# A nanobody against a Bathyarchaeota OB domain

Let's begin with a glutamate in a loop of our target, the OB domain-containing protein from Candidatus Bathyarchaeota. Our nanobody meets this one residue in three ways: with a tyrosine, an arginine and its own backbone. All structures and effects here come from computational prediction, not measurement.

The target: MDSVKIGDLRPGMENVDLRVRVLRLKEPREITTYTGLEHVLVEGEVEDQTGRAVLTVWNDMIGQLEGVEVGAVAELRSCFITSFQGVIHINVGRGSEIIDPGRREEGEGGRGEDGGPEG

The starting nanobody: EVQLLESGGGEVQPGGSLRLSCAASGFTVSSYLMSWYRQAPGKQREWVSTIFSSGSTLYAESVKGRFTISRDNAKNTLYLQMSSLRAEDTAVYYCAKSALSLGGRRFRLGGYWGQGTLVTVKP

Co-folded model of the target and the binder:
């Protein structure tokens, strides 16, 4: 599999596969494009060792975020890349896939079970 | 107090249809993101469908084209119209209301759950 990193991403790239850490996910929101089409999206932030990017998950693909924990590493497949105000956006749309291999990886002293709430 | 009461489950032959209902009280269904989930015996609970306050709908790939989520705002009731049912659709189906305050640790489309209604698709 290609080992594309966030630092390699350029606007206009399609069919991009990459592995990222999910830093945050916002609540779903509804938007109307300038063409009048209504969409639903979830925005978030992801990172790898080369940088950070905005994650945008569109429409039915939002269901693939169910249960994803902040801090987890996810494999994104068949994404398309855009840029807005100099920030790279990784778009998960029709034909894309989010593969959540499990719980948040140990970046710092996590316990190895579900990263339970506070102590 | 938020209450969600699912009904409409039962036994059905493959290829059959059922309509599930979820009577809600303690909140207005049209003001929240509302979802259906299901859990087959021995399996993890699985997201099925979501309807947004605007009326926009989302579906899991396994049910797209066969299931339709809808609501009746006057009756404060959520529905799941199921058709072309298959044996693998056998599960307890749950209505869920979003919690709105996700806290940021784990993404969920649902937060509050009903007690469920059983759908059995006979072999």
């Amino acid at each position: 599999m290609d080992s594309v990193k966030i630092g390699d991403l350029r606007p206009g790239m399609e069919n991009v596969d990459l592995r990222v850490r999910v830093l945050r996910l916002k609540e779903p929101r509804e938007i109307t494009t300038y063409t009048g089409l209504e969409h639903v999206l979830v925005e978030g932030e992801v990172e790898d060792q080369t940088g950070r990017a905005v994650l945008t998950v569109w429409n039915d693909m939002i269901g693939q975020l169910e249960g994803v924990e902040v801090g987890a590493v996810a494999e994104l497949r068949s994404c398309f890349i855009t840029s807005f105000q100099g920030v790279i956006h990784i778009n998960v749309g029709r034909g894309s896939e989010i593969i959540d291999p499990g719980r948040r990886e140990e970046g710092e002293g996590g316990r190895g079970e579900d990263g339970g709430p506070e102590g | 107090e938020v209450q969600l009461l699912e009904s409409g489950g039962g036994e059905v032959q493959p290829g059959g249809s059922l309509r599930l209902s979820c009577a809600a009280s303690g909140f207005t269904v049209s003001s929240y993101l509302m979802s259906w989930y299901r859990q087959a015996p021995g399996k993890q609970r699985e997201w099925v469908s979501t309807i947004f306050s605007s009326g926009s709908t989302l579906y899991a790939e396994s049910v797209k084209g066969r299931f339709t989520i809808s609501r009746d705002n006057a009756k404060n009731t959520l529905y799941l119209q199921m058709s072309s049912l298959r044996a693998e659709d056998t599960a307890v189906y749950y209505c869920a209301k979003s919690a709105l305050s996700l806290g940021g640790r784990r993404f969920r489309l649902g937060g509050y759950w009903g007690q469920g209604t059983l759908v059995t698709v006979k072999p």

Numbering is sequential along each chain, with no antibody scheme. That glutamate is the target's E66, and its binder partners are Y37, R108 and L109. Nearby, the binder's CDR3 loop sets F107 into a hydrophobic patch, while CDR2 reaches the target's E30 and D60. Each variant changes the binder and is compared with the parent, the best design so far.

## R to K at position 108, L to Y at position 109

This pair is predicted to be strongly deleterious. In the parent, R108 forms a salt bridge with target E66, while L109 rests on target I62 and hydrogen-bonds to E66 through its backbone. The variant has no reliable pose, so shorter reach and added bulk are both possible explanations. We keep the parent.

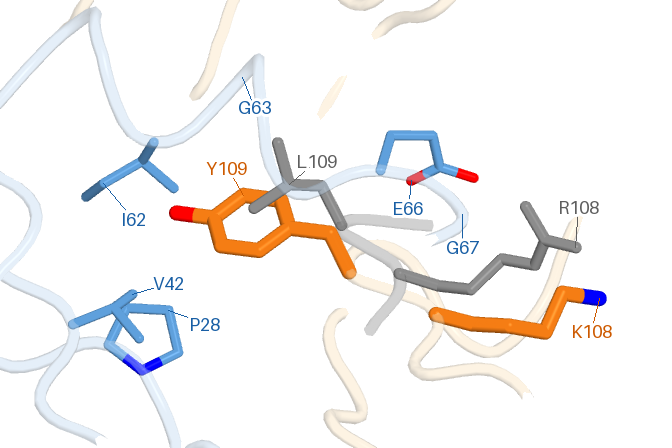
R to K at position 108 and L to Y at position 109 (old side chains gray, new orange), near target I62 and E66 (blue). The close-ups each come from a single predicted structure, whose polar contacts are dashed; the discussion ignores those that don't recur across predictions.

## Y to R at position 59, R to Y at position 106

These changes are predicted to be deleterious, and the parent stays. Its Y59 backbone hydrogen-bonds to target D60, and its R106 lies along target G67, V68 and E69, salt-bridging the last. Tyrosine cannot supply that charge, a plausible cost, though the variant's placement is uncertain.

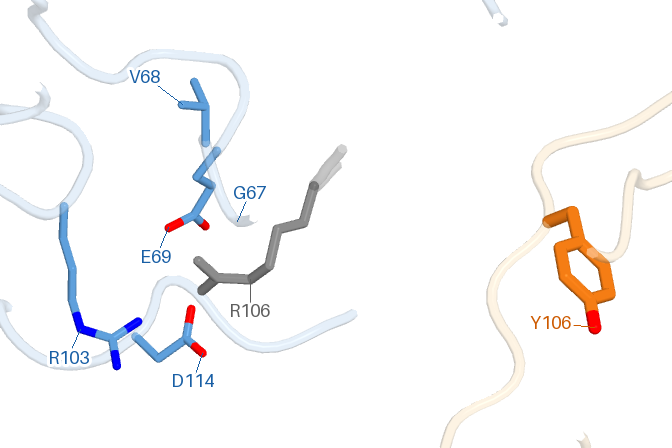
R to Y at position 106, overlaid on the parent's pose beside target G67, V68 and E69.

## F to L at position 52, L to G at position 102

Shrinking both side chains is predicted to be beneficial. Binder F52 touches target P28, E30 and V40, whereas leucine touches only V40. Glycine gives up binder L102's contact with target E27. Lost contacts do not explain a gain; perhaps the loops settle more easily. Both changes enter the parent.

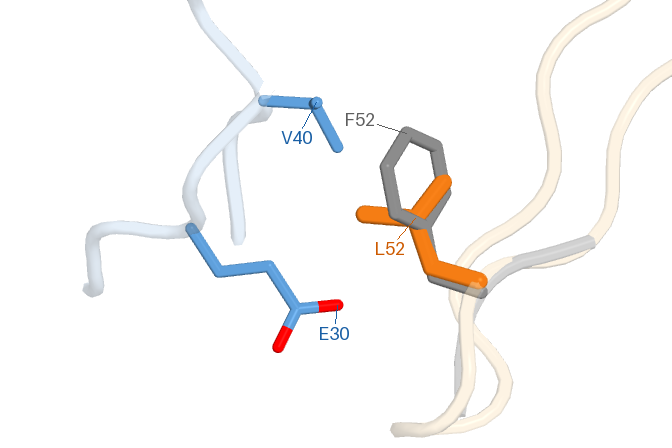
F to L at position 52 near target E30 and V40, with the old binder overlaid on the new pose.

## L to M at position 52, R to K at position 108

Here the effect is predicted to be neutral, so neither change is kept. Methionine retains target V40 and adds P28, while lysine only grazes target E66, where arginine makes a salt bridge. Unless these effects cancel, lysine is tolerated, which casts suspicion on the tyrosine at position 109 in our first variant.

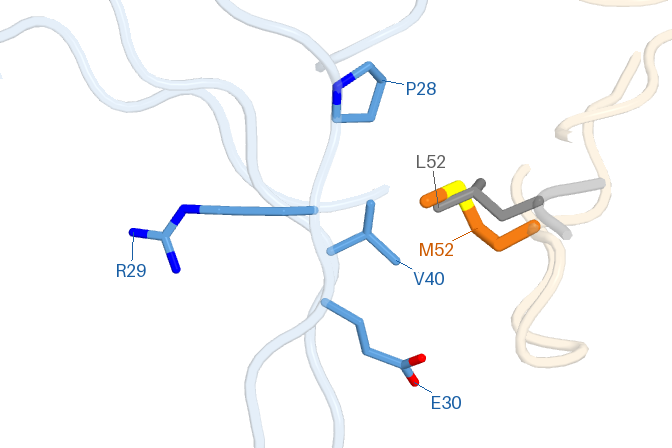
L to M at position 52, beside target P28, E30 and V40.

## S to M at position 101, F to Y at position 107

This variant is also predicted to be neutral. Neither residue at position 101 steadily contacts the target. Tyrosine preserves F107's backbone hydrogen bonds and its packing against target L25, V42 and L65, but trades P28 and I62 for a hydrogen bond to the target's K26 backbone. Binder R106 also loses target V68. The exchange appears even, and the parent stands.

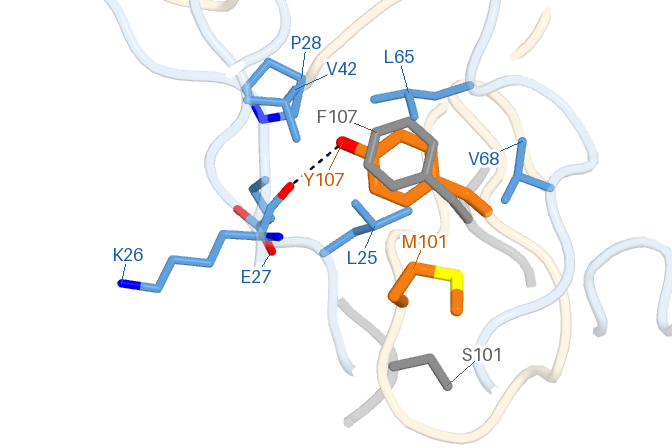
S to M at position 101 and F to Y at position 107, with target L25, K26, V42 and L65.

## G to F at position 111, Y to R at position 112

Together, these are predicted to be strongly deleterious. The parent's G111 brushes target G116, and its Y112 lies against target P117. A ring replacing glycine might disturb the base of CDR3, but without a dependable pose the cause stays open. We drop both.

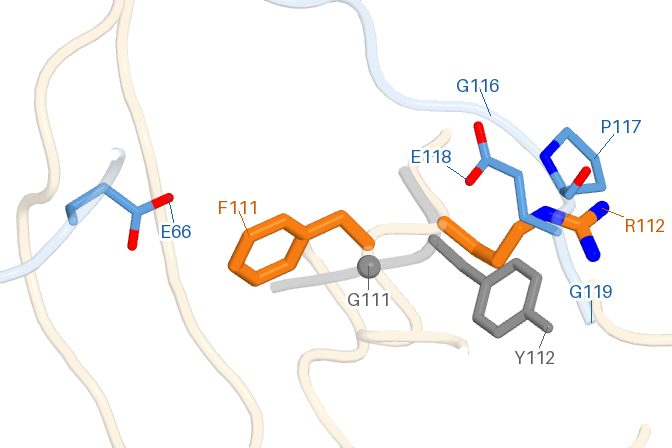
G to F at position 111 and Y to R at position 112, overlaid on the parent's pose near target G116 and P117.

## S to I at position 56, R to N at position 108

The prediction is strongly deleterious, with no trustworthy pose. The parent's S56 hydrogen-bonds to target E30 and E38, which isoleucine's side chain cannot do. Asparagine lacks the charge that R108 offers target E66. Either loss could matter, and the parent remains.

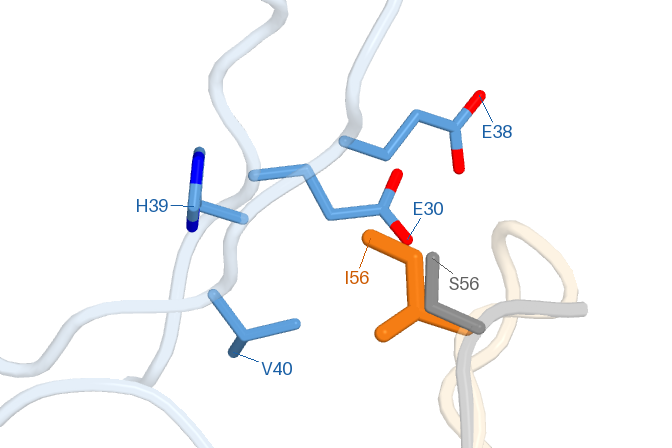
S to I at position 56, overlaid on the parent's pose near target E30 and E38.

## F to V at position 107, R to L at position 108

These neighboring changes are predicted to be strongly deleterious and are set aside. Valine probably cannot cover the target patch around L25, V42 and L65 as F107 does, and leucine cannot salt-bridge target E66. No convincing pose emerges to check either idea.

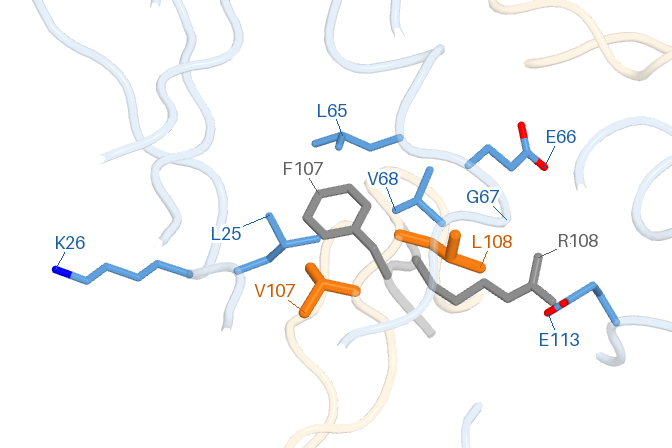
F to V at position 107 and R to L at position 108, near target L25, L65 and E66.

## R to F at position 105, L to Y at position 109

Adding these aromatics is predicted to be strongly deleterious, leaving the pose unresolved. The parent's R105 salt-bridges target E69 and pairs backbones with target V70. Phenylalanine removes the charge, while tyrosine, suspect once already, may fit poorly where L109 meets target I62. Neither is retained.

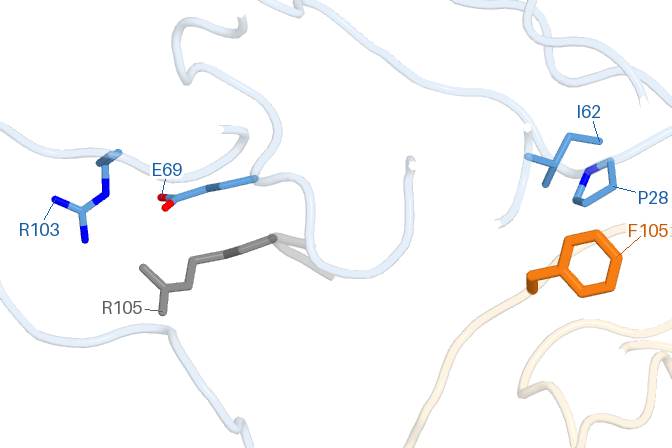
R to F at position 105, overlaid on the parent's pose with target E69 and R103.

## S to D at position 56, R to F at position 106

This combination is predicted to be strongly deleterious. Aspartate would put a negative charge where S56 meets target E30 and E38, and phenylalanine would remove R106's salt bridge to target E69. Both seem ill suited to an acidic surface, though the variant cannot be placed reliably. We keep the parent.

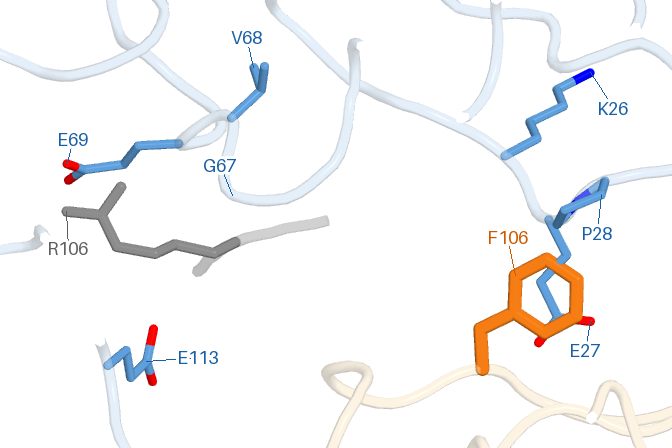
R to F at position 106, overlaid on the parent's pose beside target G67, V68 and E69.

## T to A at position 57, R to F at position 108

Again the predicted effect is strongly deleterious, and the parent stays. Its T57 only skims target D60, so replacing the arginine that pairs with target E66 is the likelier cause. With the pose uncertain, a structural role for threonine remains possible.

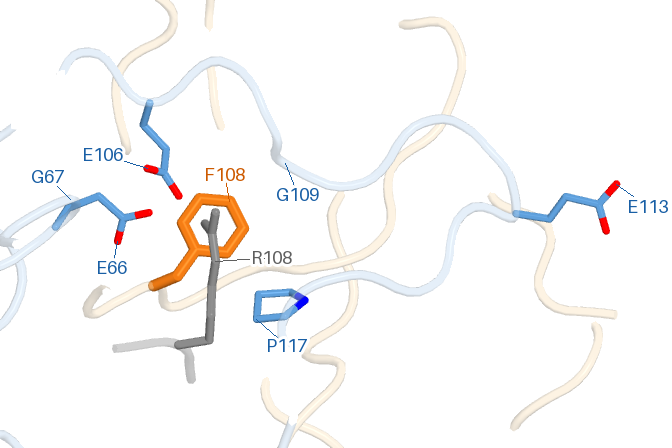
R to F at position 108, near target E66 and G67.

## S to G at position 101, F to L at position 107

These changes are predicted to be strongly deleterious and go no further. The parent's S101 has no lasting target contact, while F107 spans target L25, P28, V42, I62 and L65. Alongside the tyrosine and valine variants, this suggests the patch prefers an aromatic ring. Still, there is no reliable pose, and glycine could also loosen the loop.

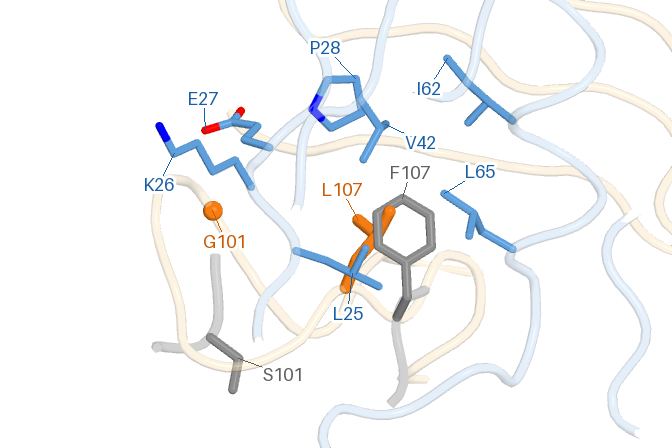
S to G at position 101 and F to L at position 107, with target L25, V42, I62 and L65.

## L to H at position 58, Y to H at position 112

The two histidines are predicted to be deleterious. Binder H58 keeps leucine's contacts with target V40 and N59 but exchanges I62 for a hydrogen bond to D60, and binder H112 loses target P117. The pose shifts, and target E30 bonds to binder S53 instead of S54 and S56. The new contacts apparently fail to repay the losses, so the parent stands.

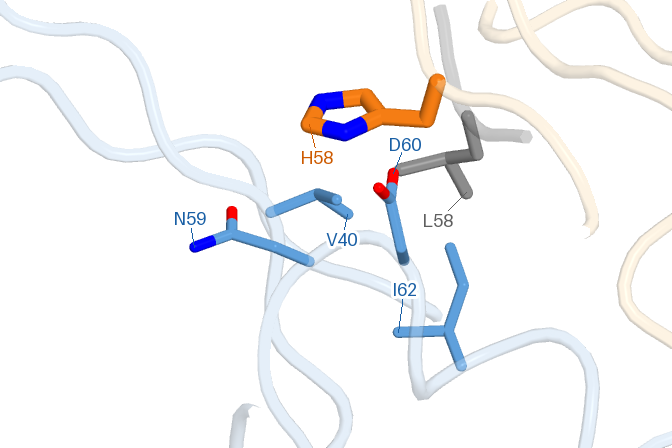
L to H at position 58, among target V40, N59, D60 and I62.

## S to R at position 53, Y to L at position 112

This pair is predicted to be beneficial and gives us a new parent. Position 53 has no steady target contact before or after. Leucine gives up Y112's contact with target P117, while binder W113 gains one with target G116. Arginine may complement the acidic surface from a distance, but the contacts offer no clear explanation.

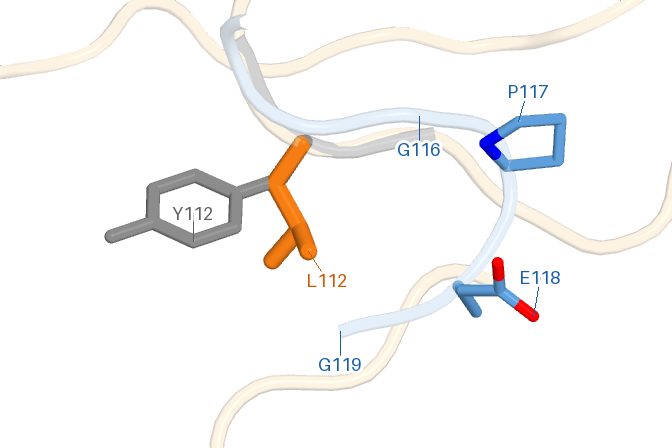
Y to L at position 112, near target G116 and P117.

## S to V at position 56, G to K at position 111

Valine and lysine together are predicted to be strongly deleterious. Serine's hydrogen bonds to target E30 and E38 disappear, and the binder adopts a different pose, with valine against target G63 and E66. Position 111 has no steady partner in either design. Losing the hydroxyl may unseat CDR2, and we keep the parent.

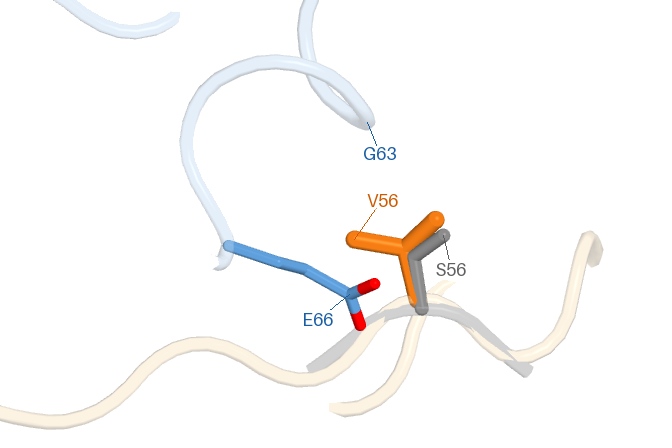
S to V at position 56 near target G63 and E66, with the old binder overlaid on the new pose.

## Y to H at position 59, G to Q at position 111

The predicted effect is beneficial, and both changes carry forward. Histidine preserves tyrosine's backbone hydrogen bond to target D60, and glutamine just reaches target G115, where glycine has no steady contact. The pose shifts, letting binder L109 also lean on target P28 and E66. That packing may explain the gain, though neither change can claim it alone.

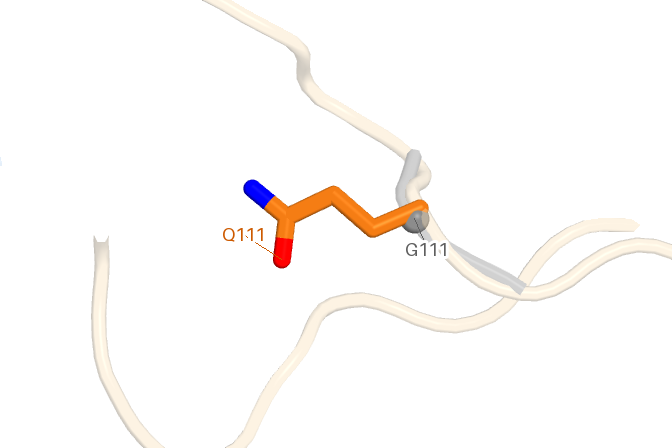
G to Q at position 111, with no target residue close enough to draw.

## S to V at position 56, Q to K at position 111

On this parent too, valine and lysine are predicted to be strongly deleterious. Binder S56's hydrogen bond to target E30 goes, as does Q111's faint contact with target G115. The binder again sits differently, with valine on target G63. Serine looks like an anchor, although the accompanying lysine prevents a clean test.

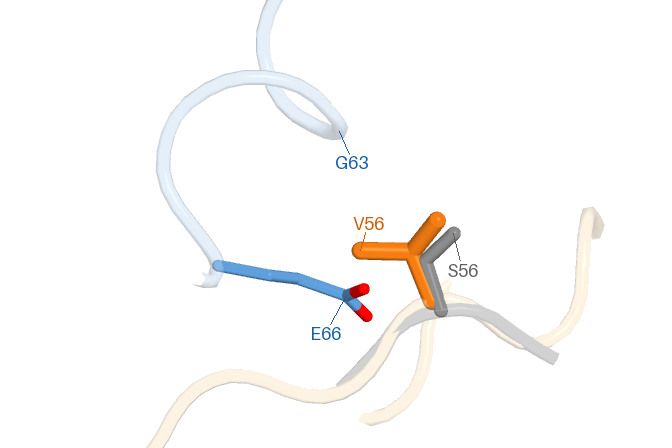
S to V at position 56, with target G63 and E66 and the old binder superimposed on the new pose.

## L to F at position 52, Q to Y at position 111

These aromatics are predicted to be strongly deleterious. Phenylalanine adds target P28 to leucine's contacts with E30 and V40, while tyrosine loses the light touch on target G115. As the pose shifts, binder H59 loses its bond to target D60, and binder Q44 and L109 stop packing against target E105 and E66, respectively. Extra bulk at either position may displace the binder, so the parent remains.

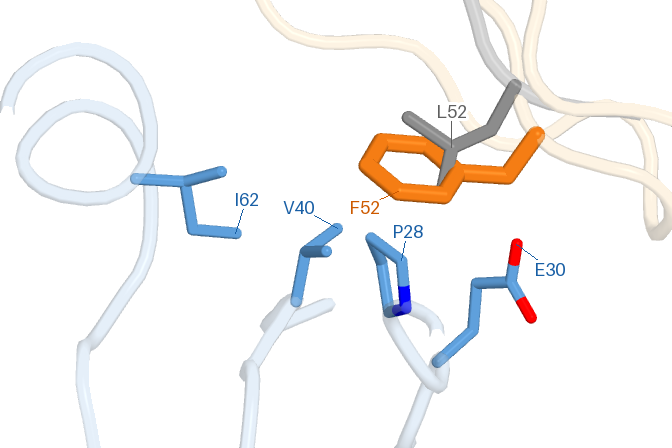
L to F at position 52, beside target P28, E30 and V40.

## What this target wants from a binder

The best design overall carries L52, R53, H59, G102, Q111 and L112. Together these changes are predicted to be strongly beneficial relative to the start, with moderate confidence in the modelled interface.

Its sequence: EVQLLESGGGEVQPGGSLRLSCAASGFTVSSYLMSWYRQAPGKQREWVSTILRSGSTLHAESVKGRFTISRDNAKNTLYLQMSSLRAEDTAVYYCAKSALSGGGRRFRLGQLWGQGTLVTVKP

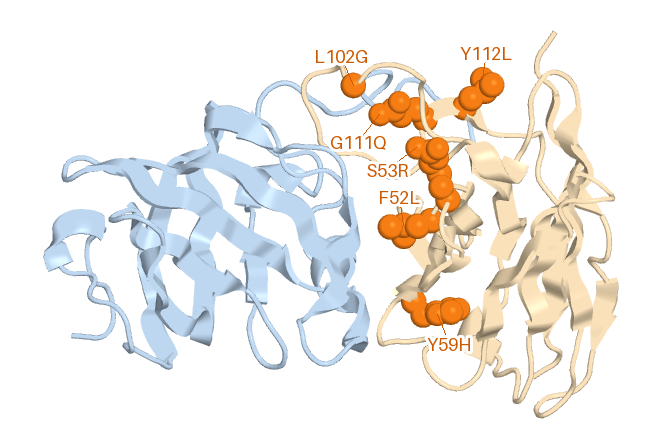
The whole final complex, with the target pale blue, the binder pale orange and side chains that differ from the start as orange spheres.

Because changes come in pairs, preferences at single positions are inferences. In the binder's CDR3, the predictions favor phenylalanine or tyrosine at position 107 against the hydrophobic patch, arginine at 106 for target E69, and leucine at 109 over target P28 and I62. The backbones of binder R105 and F107 pair with the target's loop from G67 to V70.

In CDR2, they favor small hydrogen-bond donors, S54 and S56, facing target E30. Beside target V40, they favor leucine or methionine at binder position 52 and leucine at 58. Binder K64 and the backbone at position 59 hold target D60.

Our opening glutamate, target E66, ends up held by binder Y37, W47 and L109. Arginine or lysine still looks preferable at binder position 108, although the final model lacks that salt bridge.

The predictions argue against aliphatic replacements at binder position 107, tyrosine at 109, hydrophobic or acidic residues at 56, and removing the positive charges of CDR3. They favor a binder that covers the hydrophobic patch with a ring and meets the surrounding acids with hydroxyls and positive charge.